Designing a minibinder for a Herbiconiux ABM domain protein

The target is an ABM domain-containing protein from Herbiconiux.

Target sequence: MTSPRVISVDVTYLVTEALARADPERSRGDLGVEAVDRGATGGEVEVLLTGKLVCRDAADAGIVAALLPEHIELTRAEPGCLSFEVTATDDPLVWAVEERFASEDAFAAHQARVGASSWGRNTAAVGRHYEVRRVAR

Starting binder: QEVLTMTVSFPADADRDAALAYFRDLMRQLDRNLSSRRLRRRAKRALRRLFREDFPGFIEMLRSFPRI

All structures and effects of sequence changes described here come from computer predictions, not measurements.

Design 1 makes p.Asp13Gln + p.Leu47Ala + p.Glu60His in the binder. Leu47, in helix 2, rests against target Ala18, while Glu60 grazes target Arg21 and Asp13 has no steady partner. Predicted binding is reduced, so the starting binder remains the baseline. The variant cannot be placed reliably on the target, possibly because alanine leaves a gap beside the target's helix.

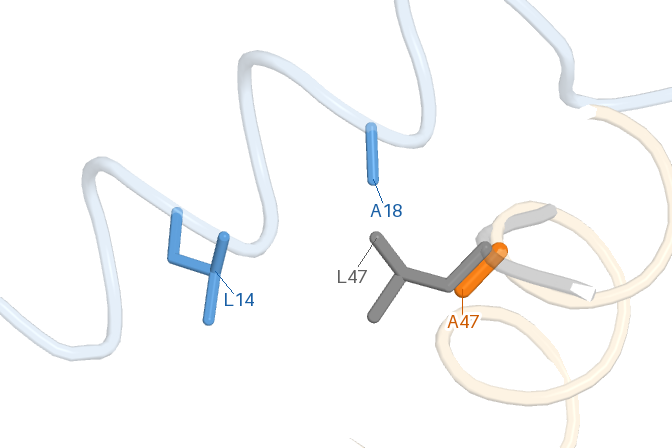
The binder's p.Leu47Ala, overlaid on the earlier pose, with the old side chain gray, the new one orange, and target Leu14 and Ala18 blue. Only one of the repeated predictions is pictured each time, with dashes for its possible hydrogen bonds; some don't hold up in repeat predictions, and the text doesn't count them.

Design 2 tries p.Leu4Ser + p.Phe65Pro + p.Ile68Val. Leu4 touches target Val11, Phe65 covers target Val9, Tyr13 and Leu14, and the terminal Ile68 nestles among target Leu49, Leu53, Val97 and Arg128. Computed binding goes down. No clear pose emerges, perhaps because all three mutations remove nonpolar surface.

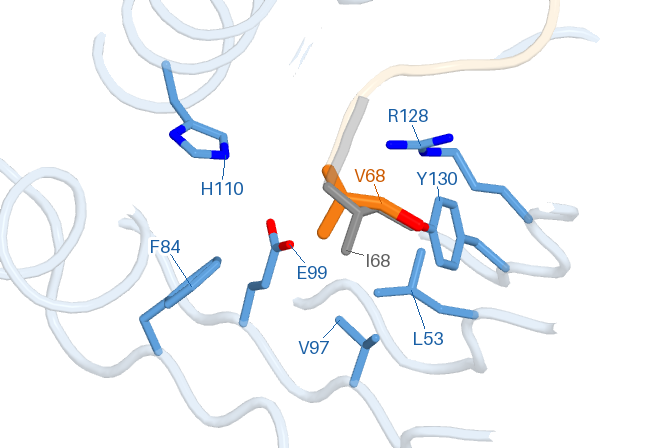
The p.Ile68Val site with target Leu53, Val97 and Arg128.

Design 3 changes the binder's strand with p.Thr5Ser + p.Val8Ile. Both old residues only brush the target's first strand, around Val9. Predicted binding is improved, and this becomes the baseline. Ile8 forms a backbone hydrogen bond with target Val9 and packs against Val9 and Val11, whereas Ser5 just grazes target His129. The larger, strand-friendly isoleucine may help the two strands pair, though its effect is not isolated.

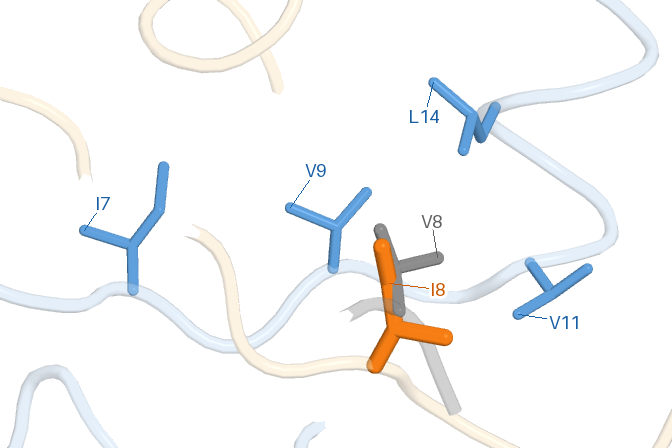
The p.Val8Ile site with target Ile7, Val9, Val11 and Leu14.

Design 4 is p.Pro11Gly + p.Ala46Leu. The loop residue Pro11 lightly touches target Arg5 and Val6, and Ala46 in helix 2 sits against target Ala18, Leu19 and Ala22. Computed binding goes down sharply, with no dependable pose. Leucine may be too bulky where the helices meet, and glycine may loosen the loop.

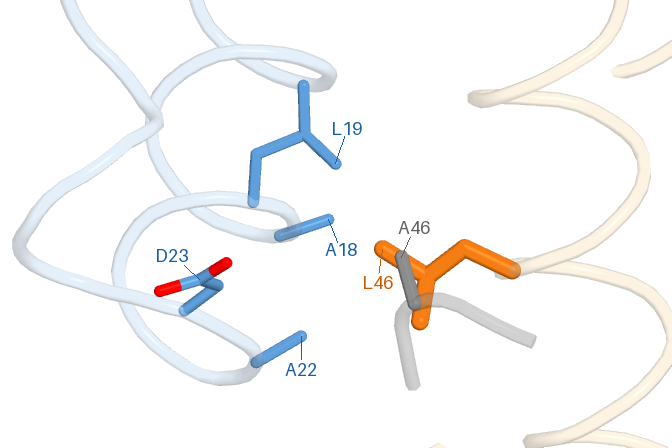
The p.Ala46Leu site with target Ala18, Leu19 and Ala22.

Design 5 combines p.Phe10Leu + p.Ala43Glu + p.Arg49Lys. Phe10 pairs its backbone with target Ile7, while Ala43 and Arg49 contact target Val15 and Ala22, respectively. Predicted binding is greatly reduced. The placement is uncertain, but pressing a charged glutamate against the target's nonpolar Val15 is a plausible cause.

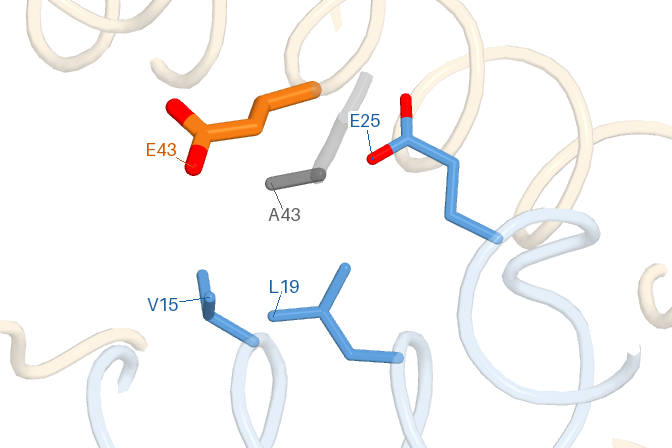
The p.Ala43Glu mutation on the earlier pose, with target Val15, Leu19 and Glu25.

Design 6 makes p.Asp13Asn + p.Pro66Ile + p.Arg67Trp. In this baseline Asp13 touches target Arg5, Pro66 lies against target Tyr13, Phe107 and Tyr130, and Arg67 has a backbone hydrogen bond to target Gln111. Computed binding goes up, and all three mutations are kept.

The binder shifts position. Ile66 now meets target Arg5, Ile7, Ala124 and Arg128, and Trp67 spreads over target Gln111, Val114, Gly115, Gly120 and Ala124, while Asn13 makes no lasting contact. The target's glycines probably leave room for a broad aromatic ring, suggesting that better packing at the binder's tail contributes.

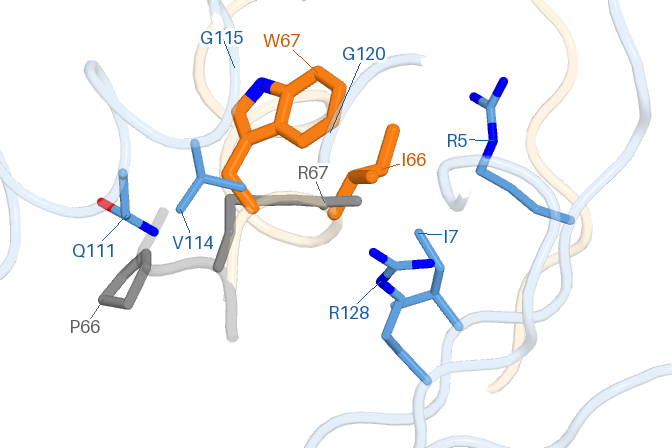
The p.Pro66Ile + p.Arg67Trp sites with target Ile7, Val114, Gly115, Gly120 and Arg128.

Design 7 tries p.Ser5Asn + p.Phe65Pro + p.Ile68Val. Ser5 hydrogen-bonds to target Ser8, Phe65 contacts target Ile7, Tyr13, Leu14 and Glu17, and Ile68 contacts target Leu49, Arg128 and Tyr130. The result is a large reduction in predicted binding, without a reliable pose. Proline removes both an aromatic ring and a backbone hydrogen-bond donor, which could unsettle the end of helix 3.

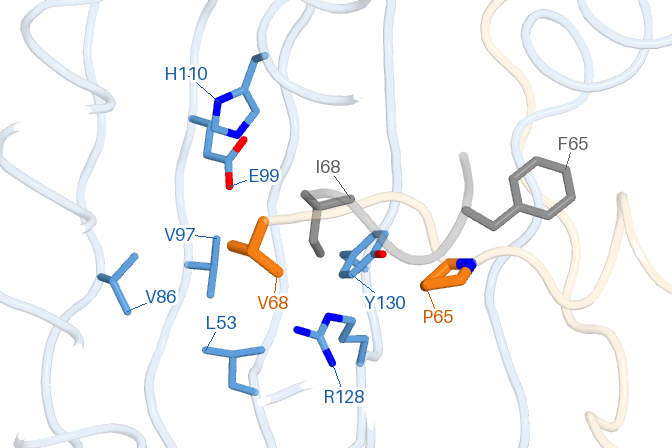
The p.Phe65Pro + p.Ile68Val sites with target His110, Arg128 and Tyr130.

Design 8 introduces p.Leu30Glu + p.Arg42Val + p.Leu47Glu. Leu30 in helix 1 skims target Val11, Leu14 and Val15, Arg42 forms salt bridges with target Asp23 and Glu25, and Leu47 touches target Ala18. Computed binding goes far down, and no trustworthy pose remains. Valine cannot form those salt bridges, and both glutamates would probably face nonpolar surface.

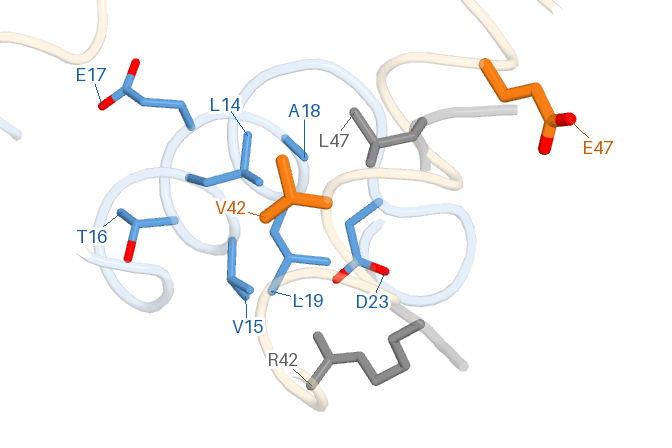
The p.Arg42Val + p.Leu47Glu mutations on the earlier pose, with target Ala18, Leu19 and Asp23.

Design 9 is p.Gln1Asn + p.Leu4Ser + p.Phe10Ile. Gln1 and Phe10 graze target Glu131 and Thr2, respectively, while Leu4 touches target Leu14 and pairs its backbone with target Val9. Predicted binding improves, giving a new baseline. Asn1 has no steady partner, but Ser4 now pairs with target Val11, and Ile10 pairs with target Arg5 while packing against Arg5 and Ile7. The strands may simply align better. Since p.Leu4Ser also appears in design 2, the loss there does not rule out serine at this position.

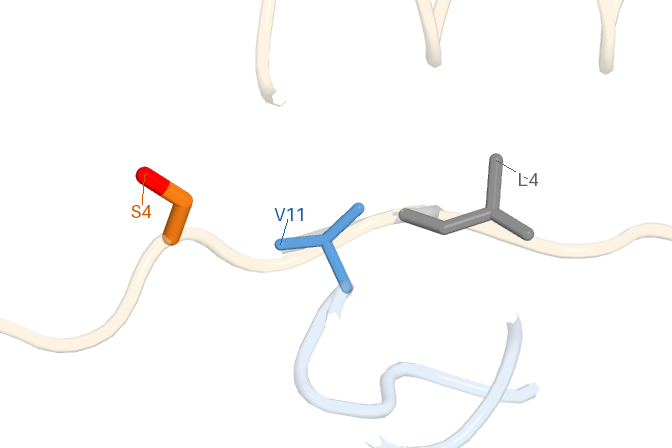
The p.Leu4Ser site beside target Val11, with the old binder overlaid on the new pose.

Design 10 pairs p.Leu34Phe + p.Ile68Val. The loop residue Leu34 brushes target Val11 and Val15, and Ile68 still lies against target Leu49, Arg128 and Tyr130. Predicted binding is strongly reduced. With no clear pose, either crowding at the loop or looser packing at the tail could be responsible.

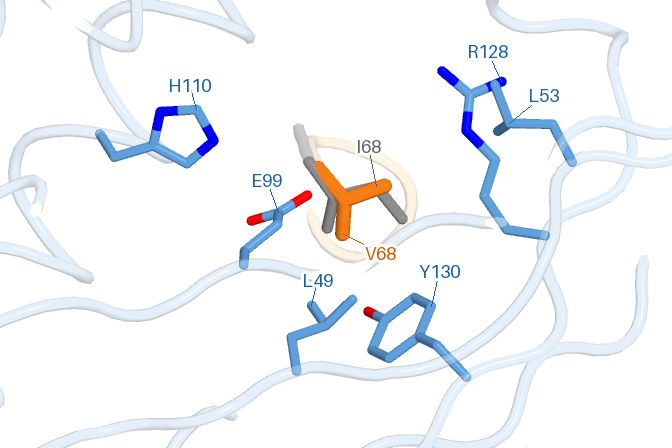
The p.Ile68Val site with target Leu49, His110, Arg128 and Tyr130.

Design 11 makes p.Gln29Phe + p.Leu34Phe + p.Ile68Val, adding to that pair a mutation at Gln29, which has no steady target contact. Again, computed binding goes down steeply. Phe29 reaches target Asp10, Val11 and Leu14, and Phe34 meets target Val11 and Val15. However, Val68 makes only glancing contacts, and binder Met6 loses its packing against target Val11 and Leu14. The new aromatic contacts apparently fail to compensate.

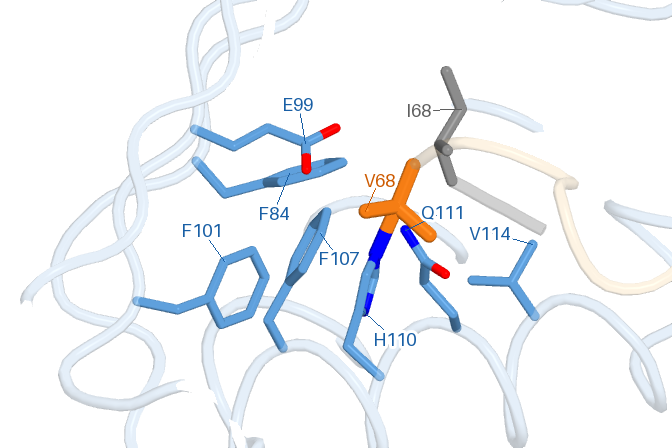
The p.Ile68Val site with target Phe84, Glu99, His110 and Val114.

Design 12 tries p.Leu30Ile + p.Leu34Phe, replacing two leucines that lightly touch target Val11 and Val15. Predicted binding is greatly reduced, even with Ile68 intact. Both new residues pack against target Val15, and Phe34 also reaches target Thr12, but binder Ile10 loses its backbone bond to target Arg5. Extra bulk here may pull the strand out of position.

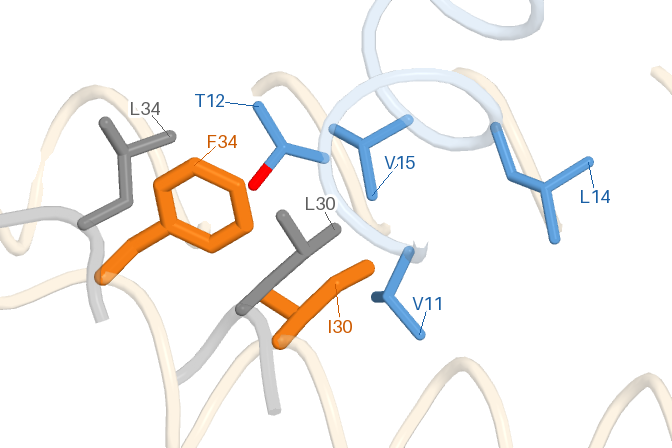
The p.Leu30Ile + p.Leu34Phe sites with target Val11, Thr12 and Val15.

Design 13 is p.Leu30Ile + p.Leu34Phe + p.Arg63Glu, which also changes Arg63, a helix 3 residue without a steady target partner. Computed binding ends up far below the baseline. Glu63 gains a salt bridge to target Arg5, but binder Met6 and Leu39 lose contact with target Leu14 and Val15, respectively. The recurring Phe34 looks unfavorable, although it has not been tested alone.

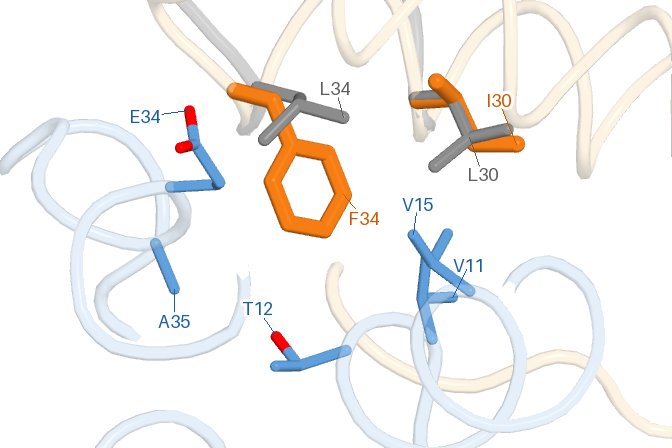
The p.Leu30Ile + p.Leu34Phe sites near target Val11, Thr12 and Val15, with the old binder on the new pose.

Design 14 combines p.Leu50Ile + p.Phe55Ala + p.Arg63Glu. Leu50 leans on target Arg21 and Ala22, while neither Phe55 nor Arg63 steadily touches the target. Predicted binding is much reduced. Ile50 retains only the contact with target Ala22, and binder Arg42 loses its salt bridges. Isoleucine's branching may disturb helix 2, or Phe55 may support the binder's own fold.

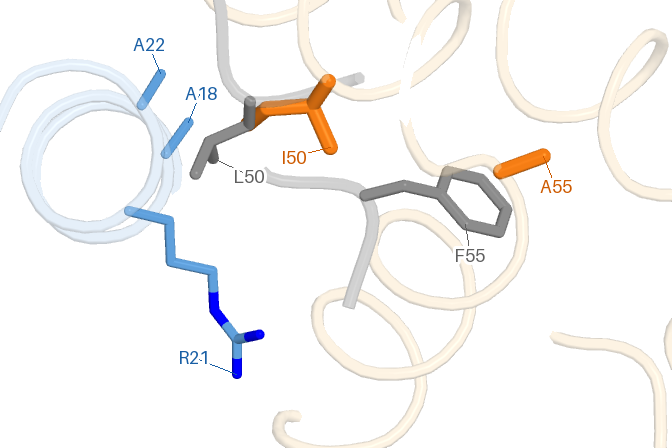
The p.Leu50Ile + p.Phe55Ala sites with target Ala18, Arg21 and Ala22.

Design 15 makes p.Leu30Lys + p.Ala43Tyr + p.Gly57Ala. Leu30 skims the nonpolar patch around target Leu14, Ala43 sits against target Val15, and Gly57 grazes target Arg21. Computed binding goes down sharply, leaving no reliable placement. Alongside design 5, this suggests that binder position 43 needs a small residue, though lysine's charge could also hurt.

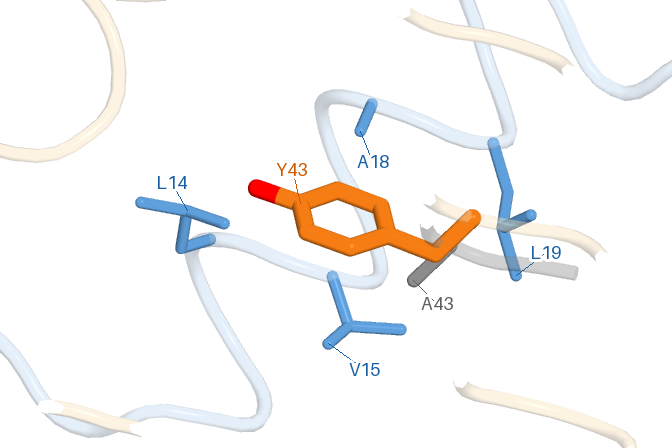
The p.Ala43Tyr mutation on the earlier pose, with target Val15, Ala18 and Leu19.

Design 16 tries p.Ser9Thr + p.Arg63Glu. Ser9, in the strand, brushes target Arg5 and Val6, and Arg63 has no lasting contact. Predicted binding is improved, and both mutations are kept. Thr9 lightly touches target Pro4, Arg5 and Val6, and Glu63 only grazes target Arg5, so the contacts do not explain the gain. Threonine's preference for strands or glutamate's attraction to arginine might contribute.

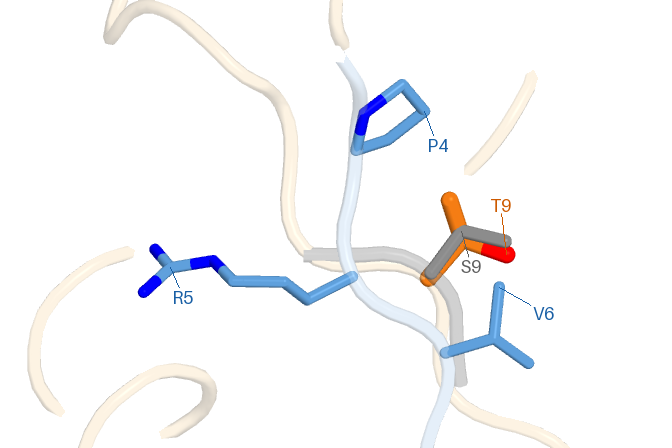
The p.Ser9Thr site with target Pro4, Arg5 and Val6.

Design 16 is the best overall, with a confidently modelled interface and predicted binding far above the start. It carries p.Gln1Asn + p.Leu4Ser + p.Thr5Ser + p.Val8Ile + p.Ser9Thr + p.Phe10Ile + p.Asp13Asn + p.Arg63Glu + p.Pro66Ile + p.Arg67Trp.

Final binder: NEVSSMTITIPANADRDAALAYFRDLMRQLDRNLSSRRLRRRAKRALRRLFREDFPGFIEMLESFIWI

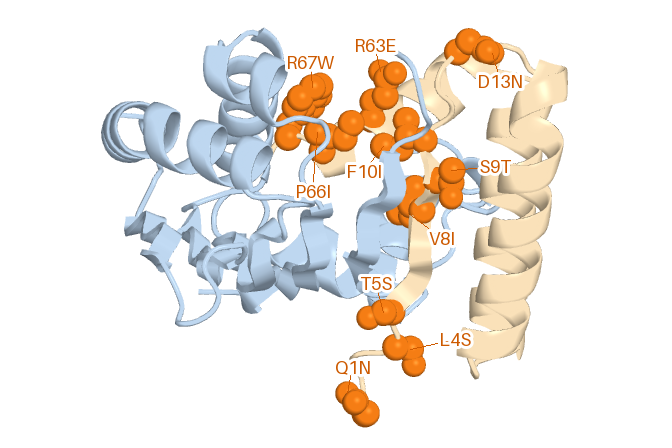
The final complex, with the target pale blue, the binder pale orange, and side chains that differ from the start as orange spheres.

The predictions favor a binder that holds this target in three places, though the role of any single residue is an inference because mutations always come in groups. The first is a paired strand, in which binder Ser4, Met6, Ile8 and Ile10 make backbone hydrogen bonds with target Val11, Val9, Ile7 and Arg5, respectively. Isoleucine and threonine appear to suit binder positions 8 to 10, while Met6 and Ile8 supply nonpolar packing against target Leu14.

The second is helix 2, where the binder's small Ala43 and Ala46, flanked by Leu39, Leu47 and Leu50, fit along target Val15 to Ala22. At its edge, binder Arg38 and Arg42 complement the acidic patch of target Asp23 and Glu25. The third is a tail of large hydrophobic residues: Phe65 against target Tyr13 and Leu14, Ile66 against target Ile7, Trp67 over target Gly115 and Gly120, and Ile68 beside target Leu49 and Tyr130.

The predictions disfavor designs with bulky residues at binder positions 34, 43 or 46, charges facing the target's nonpolar helix surface, proline at 65 or the shorter valine at 68. They favor preserving the strand pairing, salt bridges and tail packing over adding contacts at their expense.